Student: The target is the EIIA type-1 domain of the glucose-specific PTS component EIICBA from Bacillus subtilis: DQVFSGKMMGDGFAILPSEGIVVSPVRGKILNVFPTKHAIGLQSDGGREILIHFGIDTVSLKGEGFTSFVSEGDRVEPGQKLLEVDLDAVKPNVPSLMTPIVFTN

The starting antibody Fv, with heavy (HC) and light (LC) chains each numbered sequentially, is: VH: EVQLVQSGAEVKKPGSSVKVSCKASGGTFSSYAISWVRQAPGQGLEWMGVIYPSSGGTNYAQKFQGRVTITADESTSTAYMELSSLRSEDTAVYYCARGGSFFFSGALAYWGQGTLVTVSS VL: NFMLTQPHSVSESPGKTVTISCTRSSGNIGEGFVQWYQQRPGSAPTTVIYENKKRPSGVPDRFSGSIDSSSNSASLTISGLKTEDEADYYCQSADYIKKVIVFGGGTKLTVL

Backbone model:
Amino acid sequence: DQVFSGKMMGDGFAILPSEGIVVSPVRGKILNVFPTKHAIGLQSDGGREILIHFGIDTVSLKGEGFTSFVSEGDRVEPGQKLLEVDLDAVKPNVPSLMTPIVFTN
Amino acid sequence: EVQLVQSGAEVKKPGSSVKVSCKASGGTFSSYAISWVRQAPGQGLEWMGVIYPSSGGTNYAQKFQGRVTITADESTSTAYMELSSLRSEDTAVYYCARGGSFFFSGALAYWGQGTLVTVSS
Amino acid sequence: NFMLTQPHSVSESPGKTVTISCTRSSGNIGEGFVQWYQQRPGSAPTTVIYENKKRPSGVPDRFSGSIDSSSNSASLTISGLKTEDEADYYCQSADYIKKVIVFGGGTKLTVL
């Protein structure tokens, strides 16, 4: 199921993922892969900056359960895998898997 | 080369308003956020707010909500900060600063020269 | 919002190394990125570190930045201190949800 916040029109939206695969929603480039790999910043070819933050409080896991398949500067296509998340390792240790997708510009 | 040039110093009375301008050159004006930061004499840096010129969206520090208005004019590549209901505590140097390409970081890559606003009775 | 706490002042001799801390009061420092600014008297700030550890063009590699999750802090380290490094230094981070910017209180570096 997906959950959309009241801010989707101006700030982005949130999803509740059932799978541990994060893919690019756009053609563009990777601006940053967070050190703990729970979040990724992208810039679409149209110039929109998108932050994908997997789960709530997942930074506290210090990277456990997260694998990145991309690096800062990489070009990406829609549907291209970015992160893989071990849901069994992550889900019991955080309040929620709800994943904000925020437009930061 | 990116440059931010601000309007000159101002002396204001309590209760009045001030509007400081920040003209950007070098690079695409609408592609980067513009923040306003002030510094009272002998004090630290205090963020006031930001505008995203492409959308016109703004966010303000809680302390200034209701007193500050940040605007931008893309045709002149100029951002403005207006602070109303001035008090002596608003005496400060006011800086504009342009963000970098990674908006999430909040980095302030380029700074204007600063504008001294003195509020005295 | 969170606060960023820095020591009020630090001092060290030329040629030595100094570290300036920046501790985040609430939330995790890894949820944002830390910038460091240098400000000499009478001048606007300039960036010496952005995105935790990156240096702008023209900033010497004796300036470095780091993050420590366990202490919830960032650090600016300046090695090979020179007298021209004497300045105020500010850390800064942002809250991407609330879209606000937070500065540390600043640290006066004296090079003796």
């Amino acid at each position: 199921d997906q959950v959309f916040s009241g801010k989707m029109m101006g700030d982005g939206f949130a999803i509740l993922p059932s799978e541990g695969i994060v893919v690019s929603p756009v053609r563009g480039k990777i601006l940053n892969v967070f050190p703990t790999k729970h979040a990724i910043g992208l810039q679409s070819d149209g110039g929109r900056e998108i932050l994908i933050h997997f789960g709530i409080d997942t930074v506290s896991l210090k990277g456990e359960g997260f694998t990145s398949f991309v690096s800062e500067g990489d070009r990406v296509e829609p549907g291209q895998k970015l992160l893989e998340v071990d849901l069994d390792a992550v889900k019991p240790n955080v309040p929620s898997l709800m994943t904000p997708i925020v437009f930061t510009n | 080369e990116v440059q931010l040039v601000q309007s000159g110093a101002e002396v204001k009375k309590p209760g009045s308003s001030v509007k400081v301008s920040c003209k950007a050159s070098g690079g695409t004006f609408s592609s980067y956020a513009i923040s306003w930061v002030r510094q009272a004499p002998g004090q630290g840096l205090e963020w006031m707010g930001v505008i995203y010129p492409s959308s016109g969206g703004t966010n303000y520090a809680q302390k200034f909500q209701g007193r500050v208005t940040i605007t931008a004019d893309e045709s002149t590549s100029t951002a403005y900060m207006e602070l109303s209901s001035l008090r002596s505590e608003d005496t400060a140097v006011y800086y504009c600063a342009r963000g970098g390409s990674f908006f999430f970081s909040g980095a302030l890559a380029y700074w204007g020269q600063g504008t001294l606003v003195t509020v005295s009775s | 919002n969170f606060m960023l706490t820095q020591p009020h002042s630090v001092s060290e001799s030329p040629g030595k190394t100094v570290t300036i801390s920046c501790t985040r009061s609430s939330g995790n420092i890894g949820e944002g990125f830390v910038q460091w600014y240098q400000q000499r008297p009478g001048s606007a700030p300039t960036t010496v570190i952005y995105e935790n550890k990156k240096r702008p063009s023209g900033v010497p590699d004796r300036f470095s930045g780091s993050i420590d999750s366990s202490s919830n802090s960032a650090s600016l380290t300046i090695s090979g201190l020179k007298t021209e490094d004497e300045a105020d230094y500010y850390c800064q981070s942002a809250d991407y949800i609330k879209k606000v910017i937070v500065f540390g209180g600043g640290t006066k570096l004296t090079v003796l």

Tutor: Every structure and outcome we discuss is a computed prediction rather than a measurement.

Student: The first trial makes LC N28I, Y96L and K99H. LC Asn28 rests on target Val59, LC Tyr96 on target Leu51, and LC Lys99 forms a salt bridge with target Asp11. Briefly, what happens to predicted binding?

Tutor: It is severely impaired. The variant cannot be placed reliably on the target, so its contacts are unknown and no single mutation can be blamed. The starting design remains the parent, on which the next trial builds.

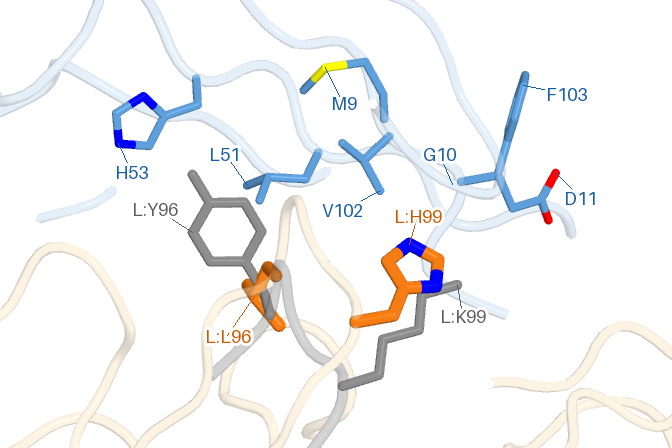
LC K99H and Y96L near target Asp11, Leu51 and Phe103, with old side chains gray, new ones orange and target residues blue. Throughout, dashed lines are the polar contacts of just the one model drawn; the text goes by what most predictions agree on, which may be fewer bonds.

Student: In CDR-H3, HC Phe102 lies against target Leu31, Asn32 and Glu49, and HC Phe103 against target Glu49, Thr104 and Asn105. If the parent acquires HC F102Q and F103K, which way does binding move?

Tutor: Probably nowhere; the prediction stays flat. HC Gln102 hydrogen-bonds to target Asn32 and Glu72, and HC Lys103 pairs with target Glu49. Polar contacts seem to compensate for the lost aromatic packing.

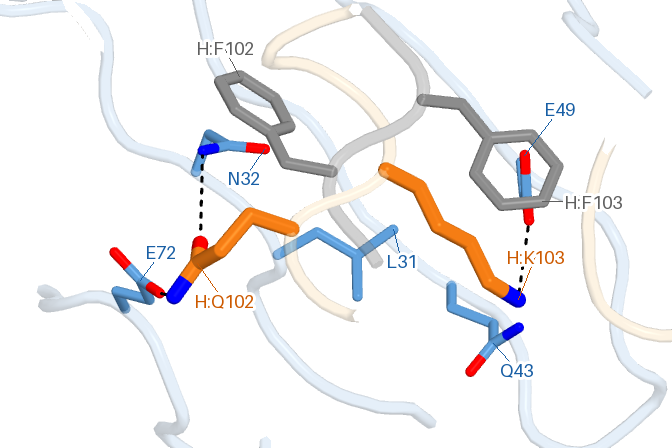
HC F102Q and F103K near target Asn32, Glu49 and Glu72, with the old binder overlaid on the new pose.

Student: LC Gly30 in CDR-L1 only grazes target Phe34, His38 and Val59, while LC Lys99 pairs with target Asp11. Would you estimate that LC G30L with K99R strengthens, weakens or preserves binding?

Tutor: Preserves it, by this estimate. The leucine reaches target Val59, and the arginine keeps the salt bridge while hydrogen-bonding to the backbone of target Phe103. These additions bring no clear gain, so neither is kept.

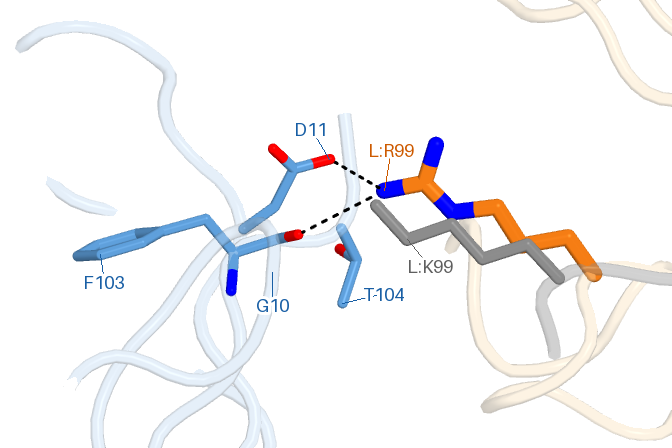
LC K99R beside target Asp11, Phe103 and Thr104.

Student: Besides its packing, HC Phe103 makes a backbone hydrogen bond to target Glu49. Could HC F103H weaken the interaction?

Tutor: Unlikely; it is predicted to stay similar. Histidine keeps that bond and adds a side-chain hydrogen bond to the same glutamate, but leaves target Thr104. Phenylalanine appears replaceable here.

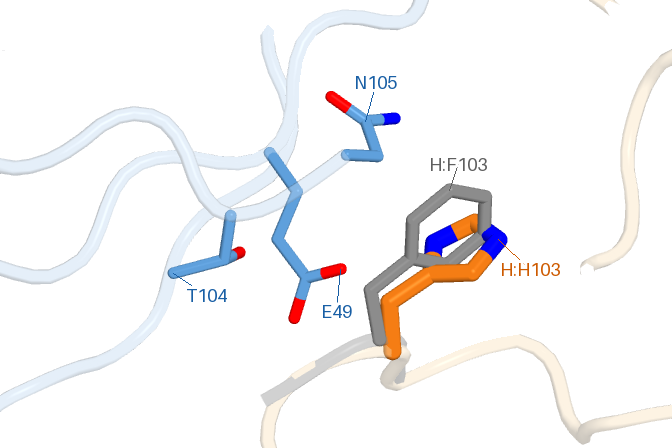
HC F103H beside target Glu49, Thr104 and Asn105.

Student: Now combine HC F103K, replacing the ring against target Glu49, with LC G30L, replacing the glycine near target Val59. Would this variant bind better or worse than the parent?

Tutor: Better, in the prediction, and it becomes the parent. LC Leu30 settles on target Val59, while HC Lys103 makes only glancing contact. Elsewhere, HC Phe102 gains target Lys29 and LC Phe33 gains target Pro35. Leucine against valine is a plausible hydrophobic gain, but both mutations appear in earlier neutral trials, so the benefit seems to depend on context.

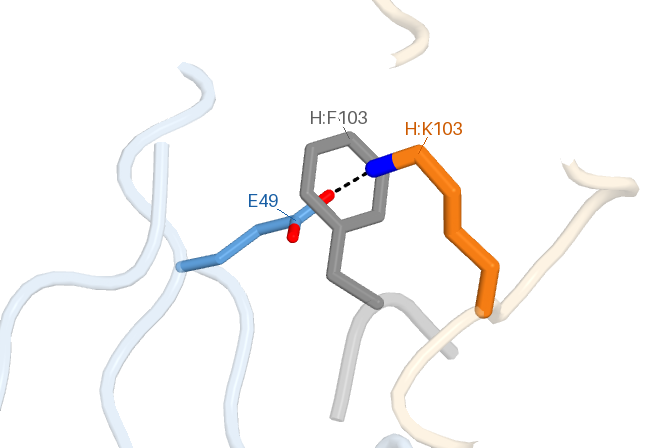
HC F103K near target Glu49, with the old binder overlaid on the new pose.

Student: In this parent, LC Lys99 of CDR-L3 pairs with target Asp11, bonds to the backbone of target Phe103 and touches target Thr104. Would LC K99R outcompete the parent?

Tutor: Plausibly not; they are modelled as evenly matched. Arginine retains only the packing on target Thr104, while HC Lys103 gains contact with target Glu49. That suggests the salt bridge is not essential.

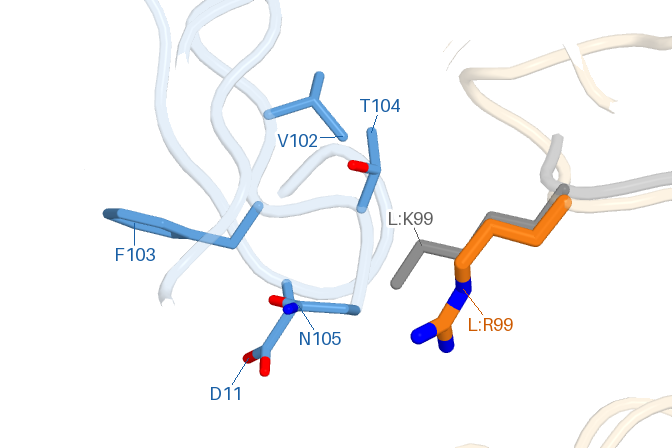
LC K99R near target Asp11, Phe103 and Thr104.

Student: HC Tyr52 in CDR-H2 hydrogen-bonds to the backbone of target Thr104 and leans on target Asn105. LC Leu30 covers target Val59. In brief, what do HC Y52F and LC L30G do?

Tutor: They impair predicted binding. Phenylalanine still packs but lacks the hydroxyl for that hydrogen bond, and glycine hardly reaches the valine. LC Glu31 also loses its bond to target His38. Any of these losses could contribute.

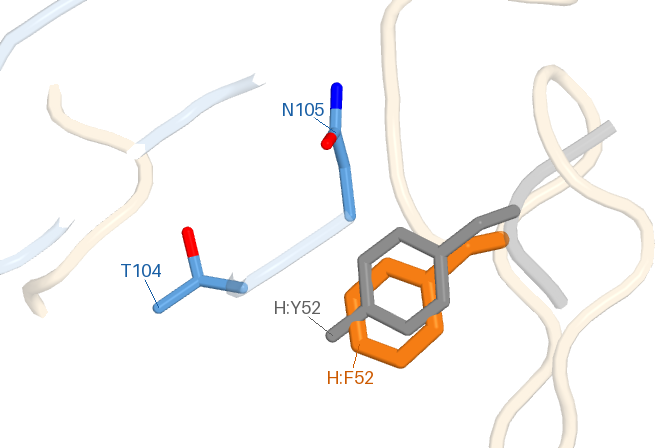
HC Y52F beside target Thr104 and Asn105.

Student: Suppose LC L30G removes the leucine on target Val59 alongside HC G57N and S101P, at positions with no lasting target contact. Which direction would binding take?

Tutor: Most likely neither; it is computed to stay level. HC Asn57 bonds to the backbone of target Asn105, HC Pro101 stays out of contact, and HC Phe102 shifts its packing. These changes may offset the missing leucine. The parent stands.

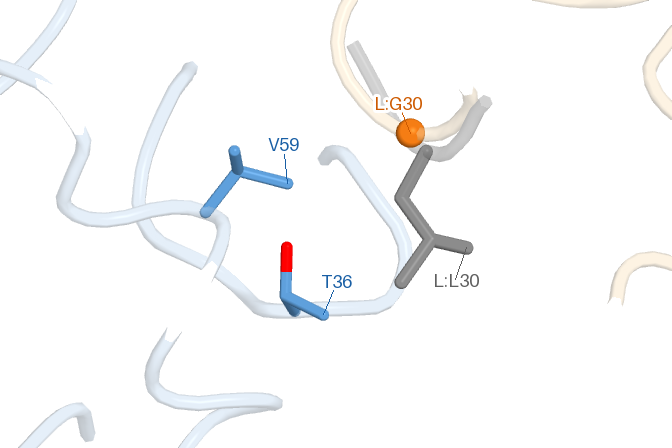
LC L30G near target Thr36 and Val59.

Student: HC Y52T replaces the tyrosine bonded to target Thr104, and LC N28M replaces the asparagine on target Val59. What is your best estimate for the pair?

Tutor: Predicted binding weakens greatly. Threonine touches target Asn105 but seems too short for the backbone bond. Methionine contacts target Val59 and Ser60, yet LC Leu30 loses that valine and LC Glu31 loses its bond to target His38. The longer side chain may disturb CDR-L1, though the two effects cannot be separated.

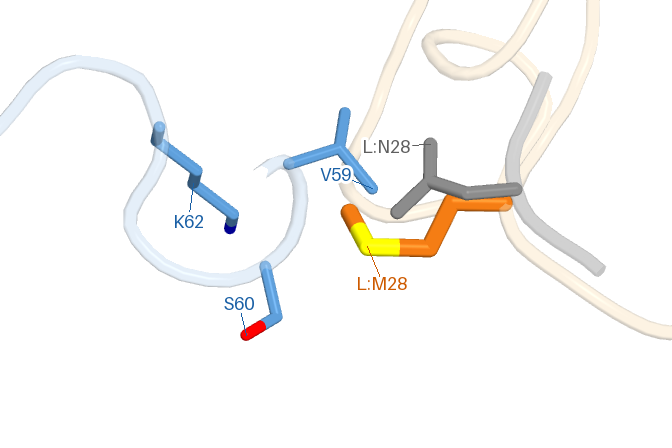
LC N28M near target Val59, Ser60 and Lys62.

Student: HC Ser54 just brushes target Asn105, and LC Leu30 sits on target Val59. Could HC S54N with LC L30V weaken the interaction?

Tutor: Yes, it is predicted to weaken sharply. No dependable bound arrangement emerges, so contacts cannot explain why such modest substitutions cost so much.

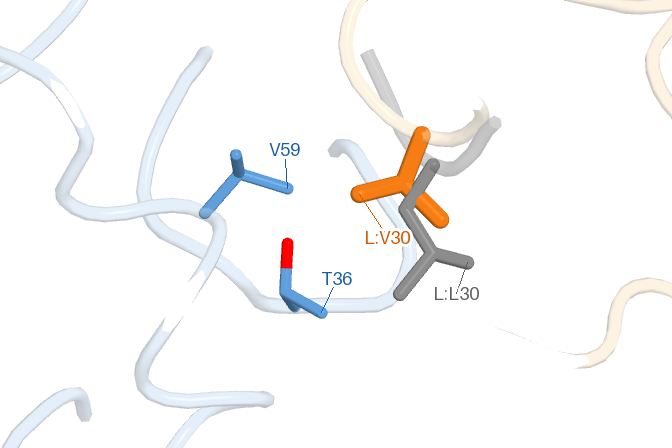
LC L30V near target Thr36 and Val59.

Student: HC Phe102 lies on target Lys29 and Leu31, and LC Lys54 in CDR-L2 forms a salt bridge with target Glu72. Would HC F102V with LC K54H bind better or worse?

Tutor: Neither; the prediction is about the same. Valine only skims target Asn32 and histidine makes no stable contact, while HC Lys103 picks up target Leu31 and Glu49. Both original side chains look dispensable, though the parent keeps them.

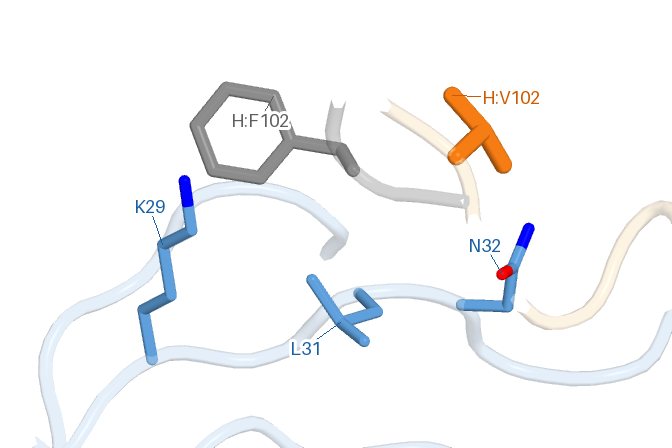
HC F102V near target Lys29, Leu31 and Asn32.

Student: HC Ser105 in CDR-H3 makes faint contact with target Asn32. Would HC S105F outcompete the parent?

Tutor: Yes, it is predicted to, and it is carried forward. This mutation comes alone, so it earns the credit. However, the new ring merely grazes target Thr104, and the contacts do not explain the gain.

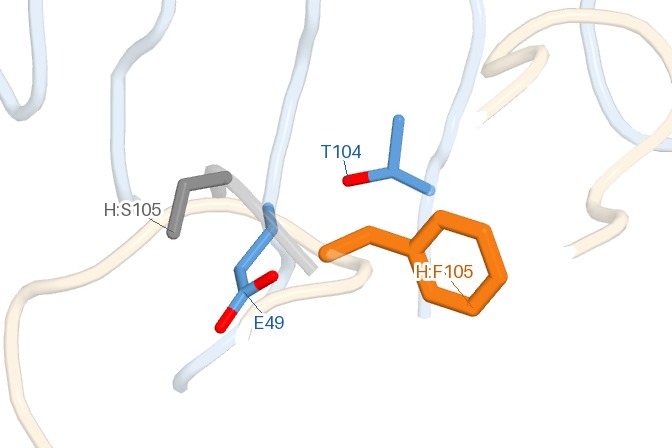
HC S105F near target Glu49 and Thr104, with the old binder overlaid on the new pose.

Student: HC Phe102 now has no persistent contact, LC Asn28 rests on target Val59, and LC Ile97 in CDR-L3 touches target Met9. Briefly, HC F102Q with LC N28D and I97F, and binding?

Tutor: They improve it in the prediction, and all three enter the parent. LC Phe97 lies against target Leu51, His53, Pro100 and Val102, a largely nonpolar patch suited to an aromatic ring. LC Asp28 keeps target Val59 and adds a salt bridge to target Lys62. HC Gln102 only brushes target Leu31. The LC changes offer the likelier explanation, but none is isolated.

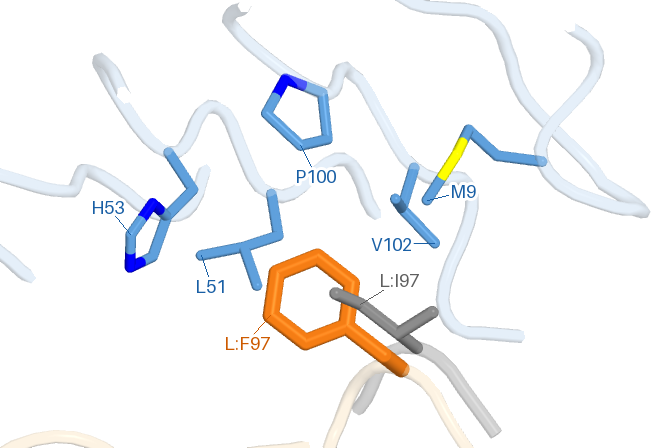
LC I97F among target Met9, Leu51, His53, Pro100 and Val102.

Student: HC Phe104 presses on target Leu31 and Gly41, while LC Asn52 scarcely reaches target Pro35. If the parent acquires HC F104R and LC N52V, where does binding go?

Tutor: Steeply downward, the prediction says. Neither new residue holds a target contact, and LC Tyr96 loses target Leu51. A charged arginine probably suits the ring's nonpolar site poorly, although the valine may share the blame.

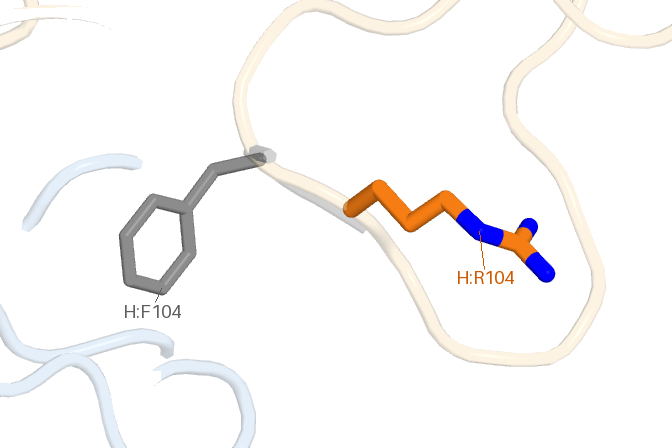
HC F104R, with the old binder overlaid on the new pose and no target residue close enough to draw.

Student: LC Phe33 spans target Asn32, Phe34 and Pro35, and HC Tyr52 bonds to target Thr104. Do you expect HC Y52Q with LC F33M to strengthen, weaken or preserve binding?

Tutor: Weaken it, by this estimate. Glutamine keeps the backbone hydrogen bond, but methionine loses target Pro35, and LC Phe97 loses target Leu51. Keeping that bond is thus not enough; the flat surface of either ring may matter.

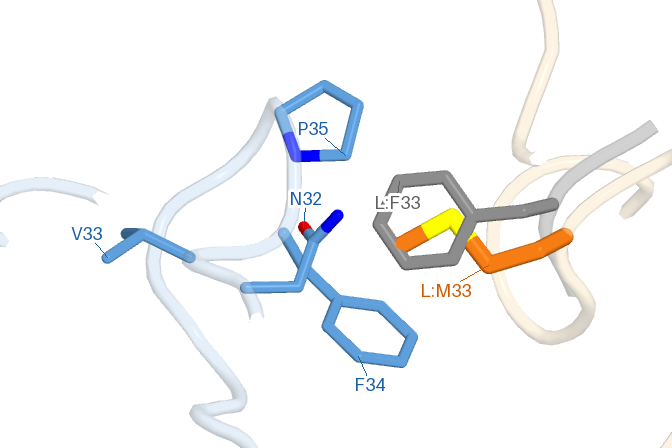
LC F33M beside target Asn32, Phe34 and Pro35.

Student: LC Leu30 now contacts target Pro35 and Val59. Could LC L30W weaken the interaction?

Tutor: Unlikely; modelled binding stays similar. Tryptophan keeps both contacts and adds target Thr36, but LC Asp28 loses its salt bridge to target Lys62. Gain and loss may cancel, and leucine stays.

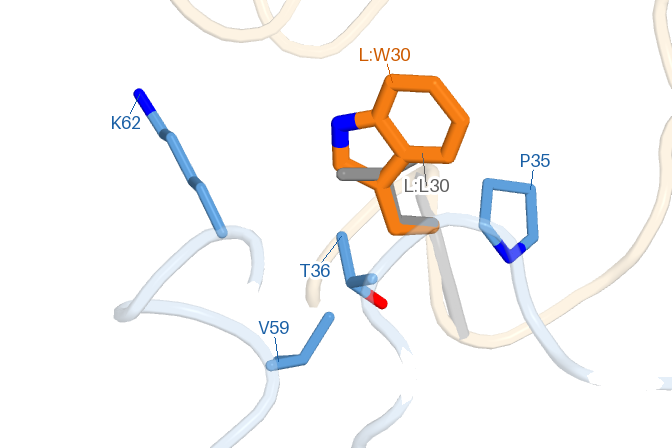
LC L30W near target Pro35, Thr36, Val59 and Lys62.

Student: HC Tyr52 bonds to target Thr104, HC Lys103 grazes target Glu49, and LC Lys98 has no regular target partner. Would HC Y52F and K103Q with LC K98S outcompete the parent?

Tutor: No, it is predicted to lose. HC Phe52 keeps target Asn105 but loses the backbone bond, and the other new residues make little or no contact. LC Phe33 also slips off target Pro35. The missing hydroxyl is a reasonable suspect, though not a proven one.

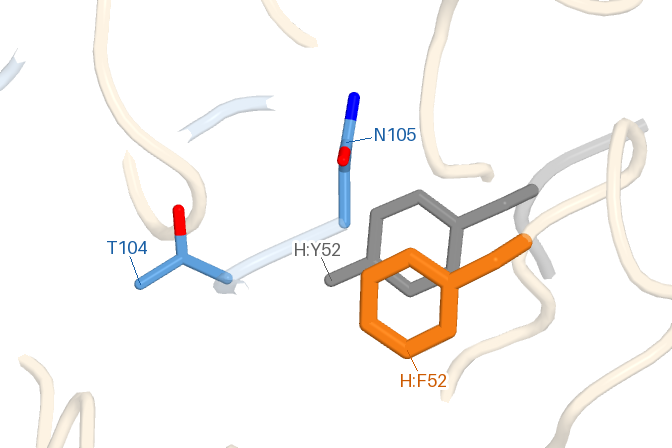
HC Y52F next to target Thr104 and Asn105.

Student: Which design is best overall?

Tutor: The one carrying HC F102Q, F103K and S105F with LC N28D, G30L and I97F. It is predicted to bind far better than the start, with a confidently modelled interface: VH: EVQLVQSGAEVKKPGSSVKVSCKASGGTFSSYAISWVRQAPGQGLEWMGVIYPSSGGTNYAQKFQGRVTITADESTSTAYMELSSLRSEDTAVYYCARGGSQKFFGALAYWGQGTLVTVSS VL: NFMLTQPHSVSESPGKTVTISCTRSSGDILEGFVQWYQQRPGSAPTTVIYENKKRPSGVPDRFSGSIDSSSNSASLTISGLKTEDEADYYCQSADYFKKVIVFGGGTKLTVL

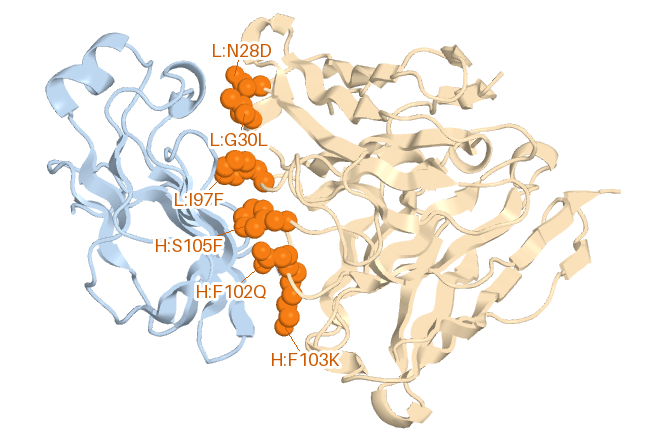
The final complex, with the target pale blue, the binder pale orange and side chains that differ from the start as orange spheres.

Student: What does this target want from a binder?

Tutor: The predictions favor aromatic rings on its nonpolar patches: HC Phe104 on target Leu31 and Gly41, LC Phe33 on target Phe34 and Pro35, and LC Tyr96 and Phe97 around target Leu51. They favor HC Tyr52, which combines packing with a hydrogen bond to the backbone of target Thr104, and also HC Phe105, for unclear reasons.

Near target Val59, they favor a large hydrophobic residue at LC position 30, either leucine or tryptophan. Acidic neighbors complete that site, with LC Asp28 facing target Lys62 and LC Glu31 bonding to target His38 and His53, though that glutamate is never varied. HC positions 102 and 103 are more tolerant, and the salt bridges from LC Lys54 and Lys99 appear optional.

The predictions argue against replacing HC Tyr52, putting a charge at HC position 104, removing the rings at LC positions 33 and 96, making LC position 28 hydrophobic, or pairing HC S54N with LC L30V. Each warning comes from combined mutations, so the individual costs remain uncertain.